Editing a minibinder against a Flavobacteriales FlgO domain-containing protein

Target, the FlgO domain-containing protein: MTSQPRWFTLLATALLGLGSALPNKAAAQTQLYELQGFRELALTHTTIAILPFKGAAFVSPLQSMMQDDADIRREADLRGLEMQATLESWFLKRSERGKFIVQVQPTTETNAILNNNGVTLDNLTERTPQEVAKLLGVDAIVTGTVQARQPSMLAAAAVSWMTQGSSNVNSYAILDLEVYDTEYGELQCNYRKRILRSPWVGESRLLHVLARKTSRRIAYKGKL

Starting binder, 64 residues: MAKPEDEMTEEELDALDAAEDANESPGSFDYRGPLPIPEGEPPDFAEKHRKAHEAYLRRQAAER

Here is the predicted structure of the unmutated complex.
Amino acid sequence: MTSQPRWFTLLATALLGLGSALPNKAAAQTQLYELQGFRELALTHTTIAILPFKGAAFVSPLQSMMQDDADIRREADLRGLEMQATLESWFLKRSERGKFIVQVQPTTETNAILNNNGVTLDNLTERTPQEVAKLLGVDAIVTGTVQARQPSMLAAAAVSWMTQGSSNVNSYAILDLEVYDTEYGELQCNYRKRILRSPWVGESRLLHVLARKTSRRIAYKGKL
Amino acid sequence: MAKPEDEMTEEELDALDAAEDANESPGSFDYRGPLPIPEGEPPDFAEKHRKAHEAYLRRQAAER
Repeated sequence: MTSQPRWFTLLATALLGLGSALPNKAAAQTQLYELQGFRELALTHTTIAILPFKGAAFVSPLQSMMQDDADIRREADLRGLEMQATLESWFLKRSERGKFIVQVQPTTETNAILNNNGVTLDNLTERTPQEVAKLLGVDAIVTGTVQARQPSMLAAAAVSWMTQGSSNVNSYAILDLEVYDTEYGELQCNYRKRILRSPWVGESRLLHVLARKTSRRIAYKGKL
Repeated sequence: MAKPEDEMTEEELDALDAAEDANESPGSFDYRGPLPIPEGEPPDFAEKHRKAHEAYLRRQAAER
């Protein structure tokens, strides 16, 4: 019962150590890919839709002990919906200034169509992006995942005290955003972004920053 | 060192974002072209976009 093999402990430690020694590409701030030909295709587009994003939550051991899994999932889902709405707001802002050339289907209309057809975040992957885009009646869809976390002030103070100020505790957010066109069902753009901010910055502010950066980088910017 | 972002105009924020992009750590990239994707890209990222690019090339060949 108590005699776990020591090699199992060493193996687990080595795997954790190996993981931390991997190239730090997951910590890279920006990764952007744009399919060749997308800018030409984008000029033919009239309307796009933003899907509800899938929220991801960082769950500490303490949080897992103090919160029900359903509550953790609900908070993540609300974060994904907030990302969707925040992206809509920034795309509309850019459009008002002539910096965004397509119309955005209202997210209330998008979500109503999805709900009426039984499409949820849990079953979204059972359909191709093209099938979802056709269901919405748009020329492309914007979809992805988002995570945003503000550390607790008590945890931040404890870490700073224990490390004599040598460890930074930051608010952070991670976005993985994809654009699929309706005509071909192809991944036209993939934008992965990680941001760090002071621990005083809340999650909603992080989403606004992500949406701003996205709206500057997505290739619906202009016609000649 | 930065002026508070809520005091910035959209143009100032875009300049801030562009400067941040220019100074990002190794492993960040901005790729808007044909394959090959730059070395150092995560394997799942490279494979996903290789498949999309191959589909694009097939489509272009069919339109000729």

The site had a basic helical face, including target Arg94, Arg212, Lys213, Arg216 and Arg217, which met the binder's acidic first helix. A short binder strand paired with target Thr30 to Glu34, and the binder's second helix lay against target Tyr33, Leu187, Asn190 and Arg192. All structures and outcomes here were computed, and none was measured experimentally.

1. F45L changed a second-helix phenylalanine that had rested on target Gln31, Tyr33, Asn190 and Arg192. The variant was predicted to associate more readily than the starting design, and became the current lead. Leu45 touched only Gln31 and Arg192, but binder Gly33 gained a backbone hydrogen bond with target Glu34, and binder Lys48 a salt bridge with target Asp176. The smaller side chain may have let its surroundings settle.

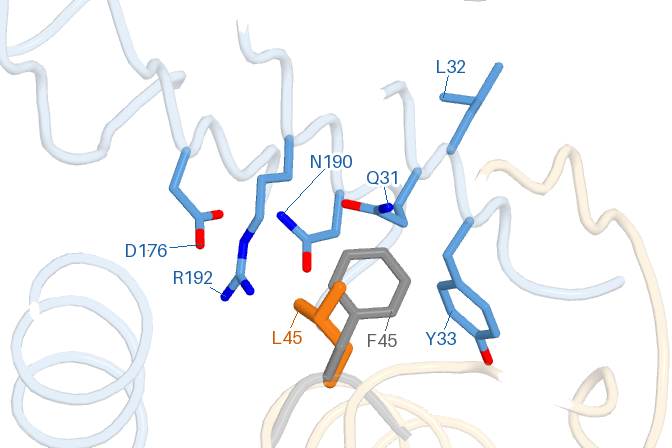
F45L, with the old side chain gray, the new one orange and target residues, including Gln31, Tyr33 and Arg192, blue. The close-ups each come from a single predicted structure, whose polar contacts are dashed; only those that persist from model to model count as bonds in the text.

2. F29Y added a hydroxyl to a strand residue lying against target Gln31 and Leu32, while L45F reverted the leucine beside target Gln31 and Arg192. Versus the current lead, the pair was predicted to bind worse. Tyr29 kept its backbone pairing but lost its packing against Leu32, and Phe45 recovered its earlier contacts. Undoing F45L probably contributed, leaving the tyrosine's effect uncertain.

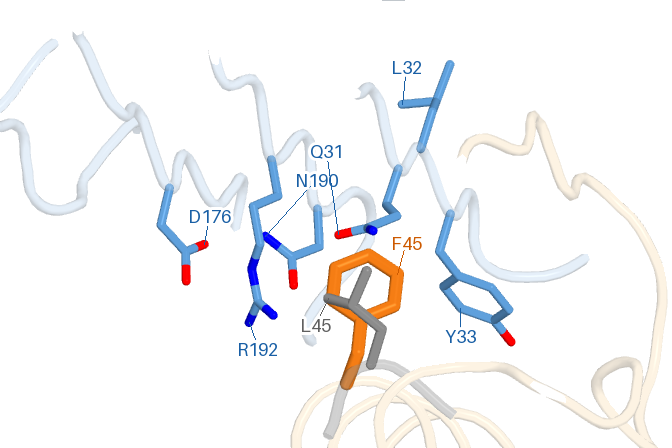
L45F beside target Gln31, Tyr33, Asn190 and Arg192.

3. L45I replaced the same leucine, and A55V enlarged a second-helix alanine that had grazed target Glu186. In the model, this variant behaved as a severely compromised binder. Val55 rested on Glu186, but Ile45 lost target Gln31, and binder Asp44 lost its salt bridge with target Arg192. Both new residues branch at the beta carbon, which suits helices poorly, so either could have been responsible.

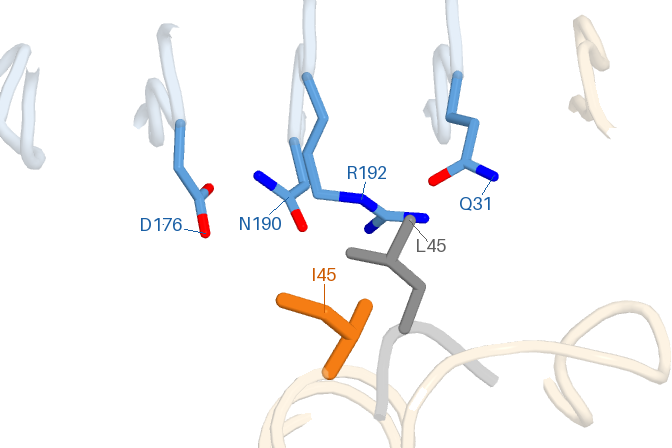
L45I beside target Gln31, Asn190 and Arg192.

4. D30E and D44Y replaced strand and second-helix aspartates, salt-bridged to target Arg217 and Arg192 respectively. Adding them was expected to make binding weaker. Glu30 kept its bridge and reached target Leu32, against which binder Phe29 no longer packed. Tyr44 offered Arg192 only a hydrogen bond. Losing that charge pair was a plausible cost, though neither edit was isolated.

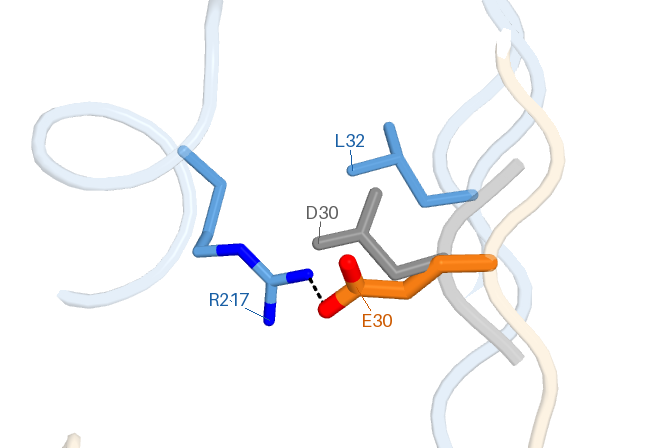
D30E with target Leu32 and Arg217.

5. E24A truncated a loop glutamate that had touched target Ala28 and Gln29, hydrogen-bonded to Thr30 and formed a salt bridge with Lys193. Per the model, the edit greatly impaired recognition of the target. No reliable bound arrangement emerged. Alanine cannot reproduce those polar contacts, which suggested that Glu24 anchored the loop.

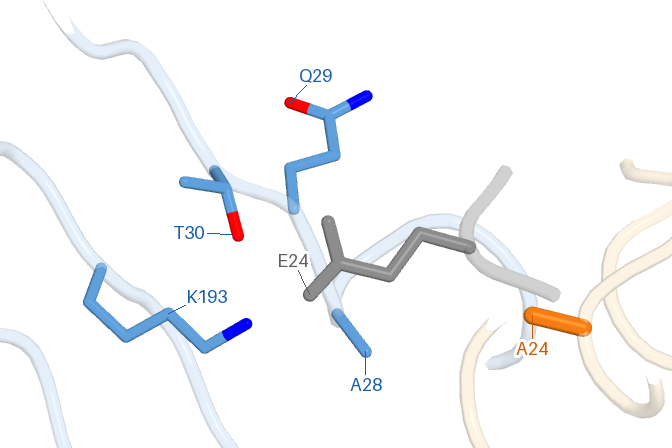
E24A overlaid on the earlier pose, with target Ala28, Gln29, Thr30 and Lys193.

6. E5R and E20K reversed charges in the binder's opening loop and first helix. Glu5 had paired with target Arg197 and Arg212, and Glu20 with Arg197 and Lys213. Introducing both gave much looser predicted binding. The binder shifted, with Arg5 near those same arginines and Lys20 lacking a stable partner. Repulsion from the basic face was the likely cause.

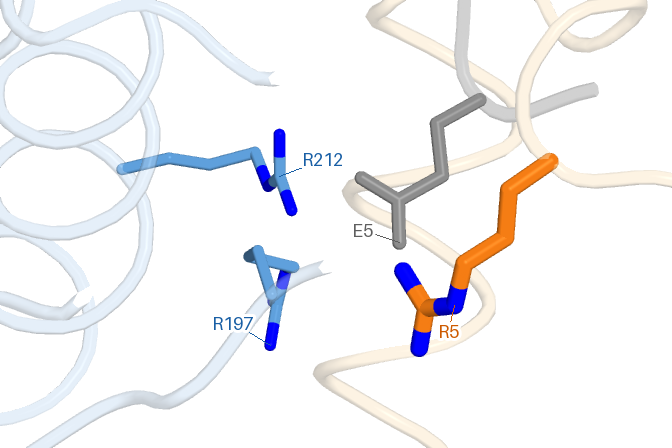
E5R near target Arg197 and Arg212, with the old binder overlaid on the new pose.

7. Y31L removed a strand tyrosine that had lain against target Tyr33 while its backbone paired with target Leu32 and Glu34. The variant was predicted to associate far less readily than the current lead. The binder moved, and Leu31 held no consistent contact, even through its backbone. The aromatic ring may have kept the strands aligned.

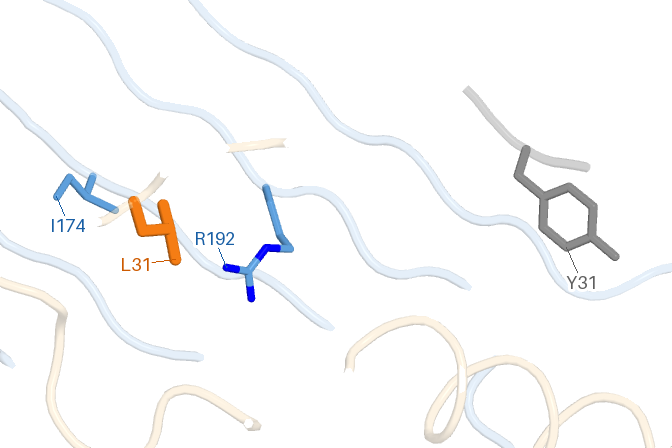
Y31L near target Ile174 and Arg192, with the old binder overlaid on the new pose.

8. K48Y replaced a second-helix lysine that had bridged target Asp176 and Glu178, touched Leu187 and hydrogen-bonded to Asn190. Versus the current lead, it was computed to bind worse. In an altered pose, Tyr48 lay against target Lys54, Thr125 and Thr145 instead. A positive charge at the acidic patch probably helped position this helix.

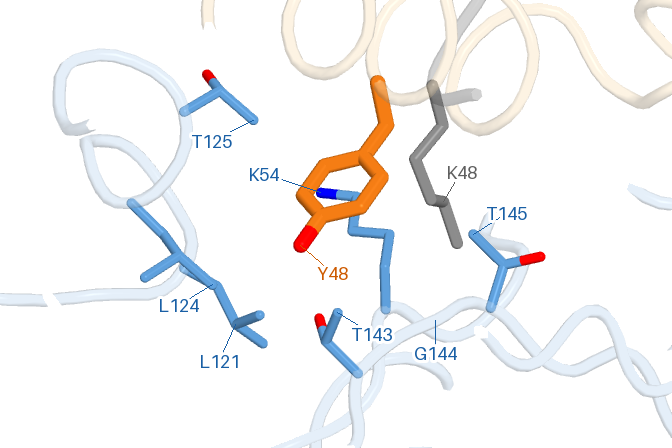
K48Y near target Lys54, Thr125 and Thr145, with the old binder overlaid on the new pose.

9. E20R reversed only the first-helix glutamate paired with target Arg197 and Lys213. The modelled variant behaved as a badly compromised binder. The pose changed and Arg20 merely brushed Arg197, although binder Asp14 gained a salt bridge with target Arg216. One charge reversal thus seemed enough to unsettle the binder on the basic face.

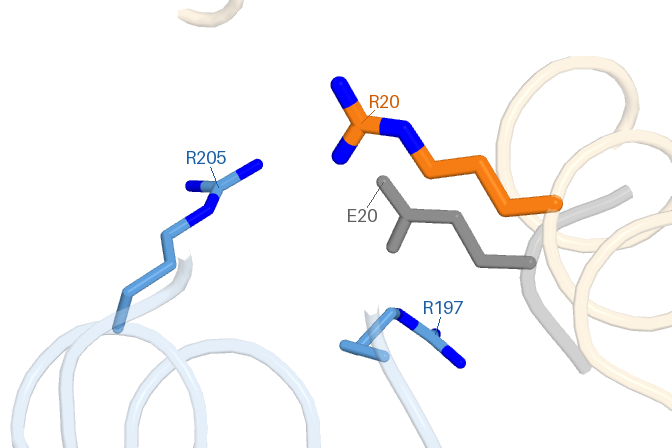
E20R near target Arg197 and Arg205, with the old binder overlaid on the new pose.

10. D14Q neutralized a first-helix aspartate that had paired with target Arg94 and leaned on Arg216. S25L replaced a loop serine hydrogen-bonded to the backbone of target Ala28. Together they were expected to make binding much weaker. The binder repositioned, with Gln14 hydrogen-bonding to Arg216 and Leu25 scarcely reaching the target. Binder Glu10 also lost its packing against target Arg94 and Arg97. The missing charge, the bulkier loop or both could have been responsible.

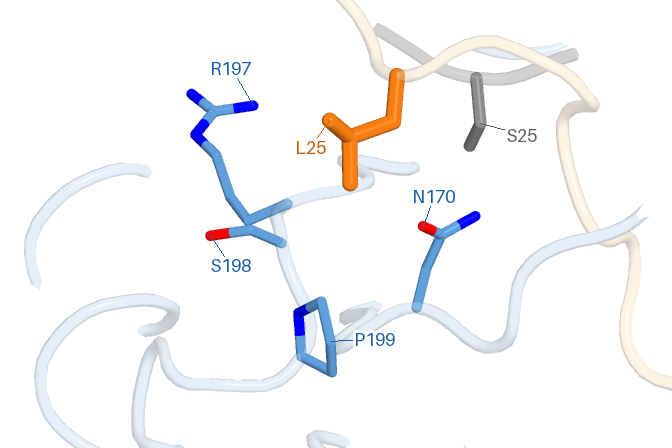
S25L near target Asn170, Arg197 and Pro199, with the old binder overlaid on the new pose.

11. S25G removed the serine side chain bonded to target Ala28, and D30T replaced the strand aspartate paired with target Arg217. Per the model, the pair enhanced recognition, and this variant became the current lead. Gly25 had no lasting contact. Binder Thr30 hydrogen-bonded to Arg217 and rested on target Leu32, while binder Glu11 gained a salt bridge with target Lys99. Threonine's preference for strands or glycine's freedom in loops may have helped, but their effects were not separated.

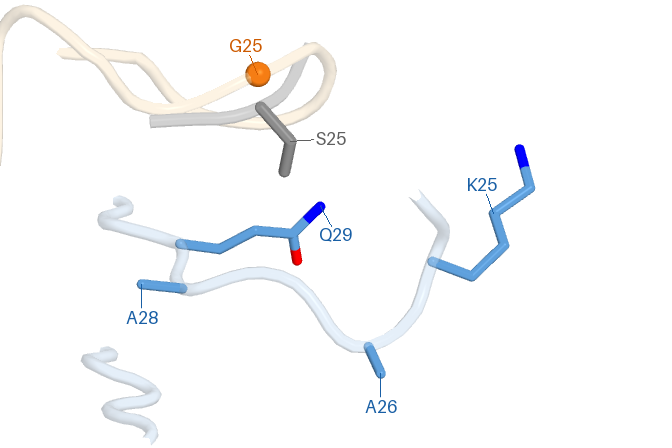
S25G beside target Lys25, Ala26, Ala28 and Gln29.

12. L45F enlarged the leucine against target Gln31 and Arg192, while K48L removed the lysine bridging target Asp176 and Glu178. Introducing them gave far looser predicted binding. The binder could not be placed with confidence, so its contacts offered no explanation. The result agreed with the earlier single edits that favored leucine at 45 and lysine at 48.

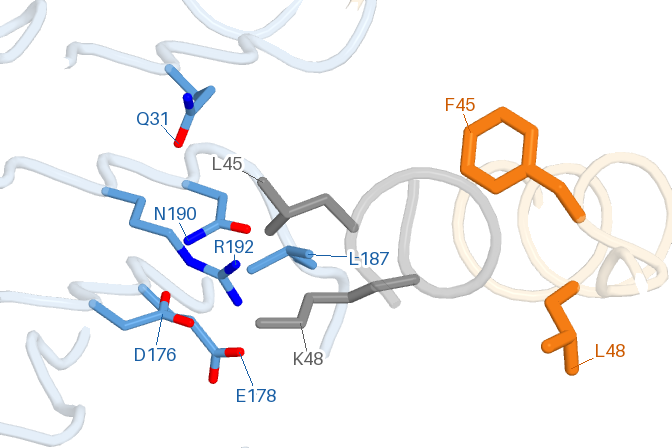
K48L and L45F overlaid on the earlier pose, with target Gln31, Asp176, Glu178 and Arg192.

13. E24L replaced the loop glutamate bonded to target Thr30 and Lys193, and L45F again changed the leucine beside target Gln31 and Arg192. The variant was predicted to associate much less readily than the current lead. Leu24 still touched target Ala28 and Gln29 but made none of the polar contacts, and Phe45 lay on target Asn190 and Arg192. Packing alone seemed insufficient at position 24, although L45F probably shared the cost.

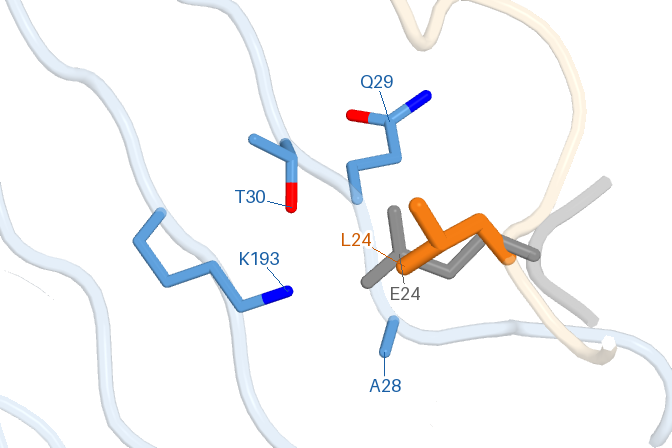
E24L with target Ala28, Gln29, Thr30 and Lys193.

14. D21Y replaced a first-helix aspartate paired with target Lys193, Arg216 and Arg217, and E24W replaced the glutamate that shared Lys193. Versus the current lead, the pair was computed to bind far worse. Tyr21 found no stable partner, and Trp24 only leaned on target Thr30. Large neutral rings probably could not substitute for acids at this basic cluster.

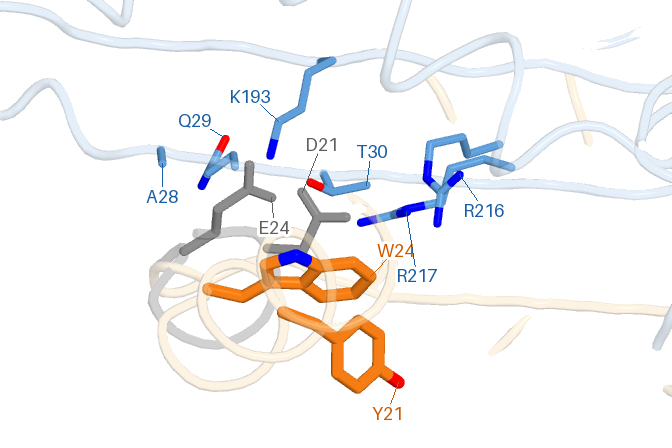
E24W and D21Y with target Thr30, Lys193, Arg216 and Arg217.

15. D21E lengthened the aspartate paired with target Lys193, Arg216 and Arg217. H53N replaced a second-helix histidine that had only skimmed target Tyr33, Leu35 and Gln36. Adding both was expected to make binding tighter, and they were carried forward. Glu21 gave up Lys193 but kept both arginines and touched target Thr30, while Asn53 hydrogen-bonded to Tyr33. Binder Gly33 and Tyr56 also gained hydrogen bonds with target Gln36. The longer acid or the added hydrogen bonds could have helped, and neither edit was tried alone.

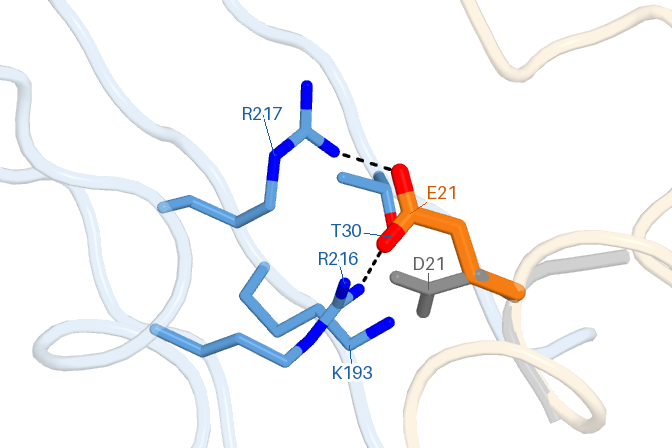
D21E with target Thr30, Lys193, Arg216 and Arg217.

The best design carried D21E, S25G, D30T, F45L and H53N. Its interface was modelled with confidence, and it was predicted to bind far better than the starting design.

Final binder: MAKPEDEMTEEELDALDAAEEANEGPGSFTYRGPLPIPEGEPPDLAEKHRKANEAYLRRQAAER

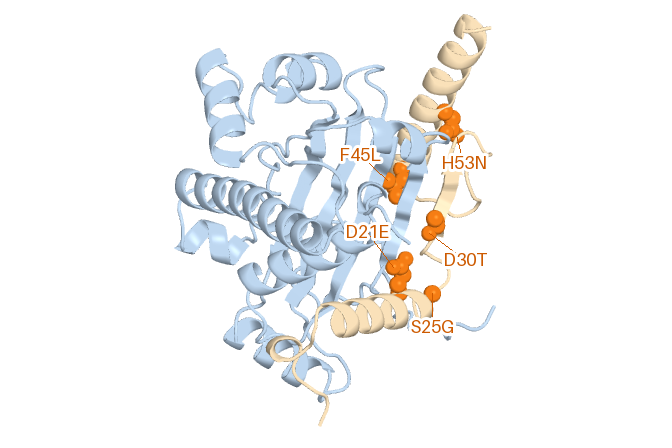
The final complex, with the target pale blue, the binder pale orange and the side chains that differ from the start as orange spheres.

The predictions favored a binder that met the target's basic face with acids, at binder positions 5, 10, 14, 17, 20 and 21, and tied its loop to target Thr30 and Lys193 through Glu24. They also favored aromatic Tyr31 on the paired strand, Leu45 against target Gln31 and Arg192, and Lys48 at target Asp176 and Glu178. Single edits supported the choices at 20, 24, 31, 45 and 48. Binder Gly25 with Thr30, and Glu21 with Asn53, were supported only as pairs, and the acids at 10 and 17 only by their contacts.

The predictions argued against positive charges opposite the basic face, hydrophobic replacements for Glu24 or Lys48, leucine at 31 and phenylalanine at 45. The beta-branched combination of Ile45 and Val55 in the second helix was also strongly disfavored.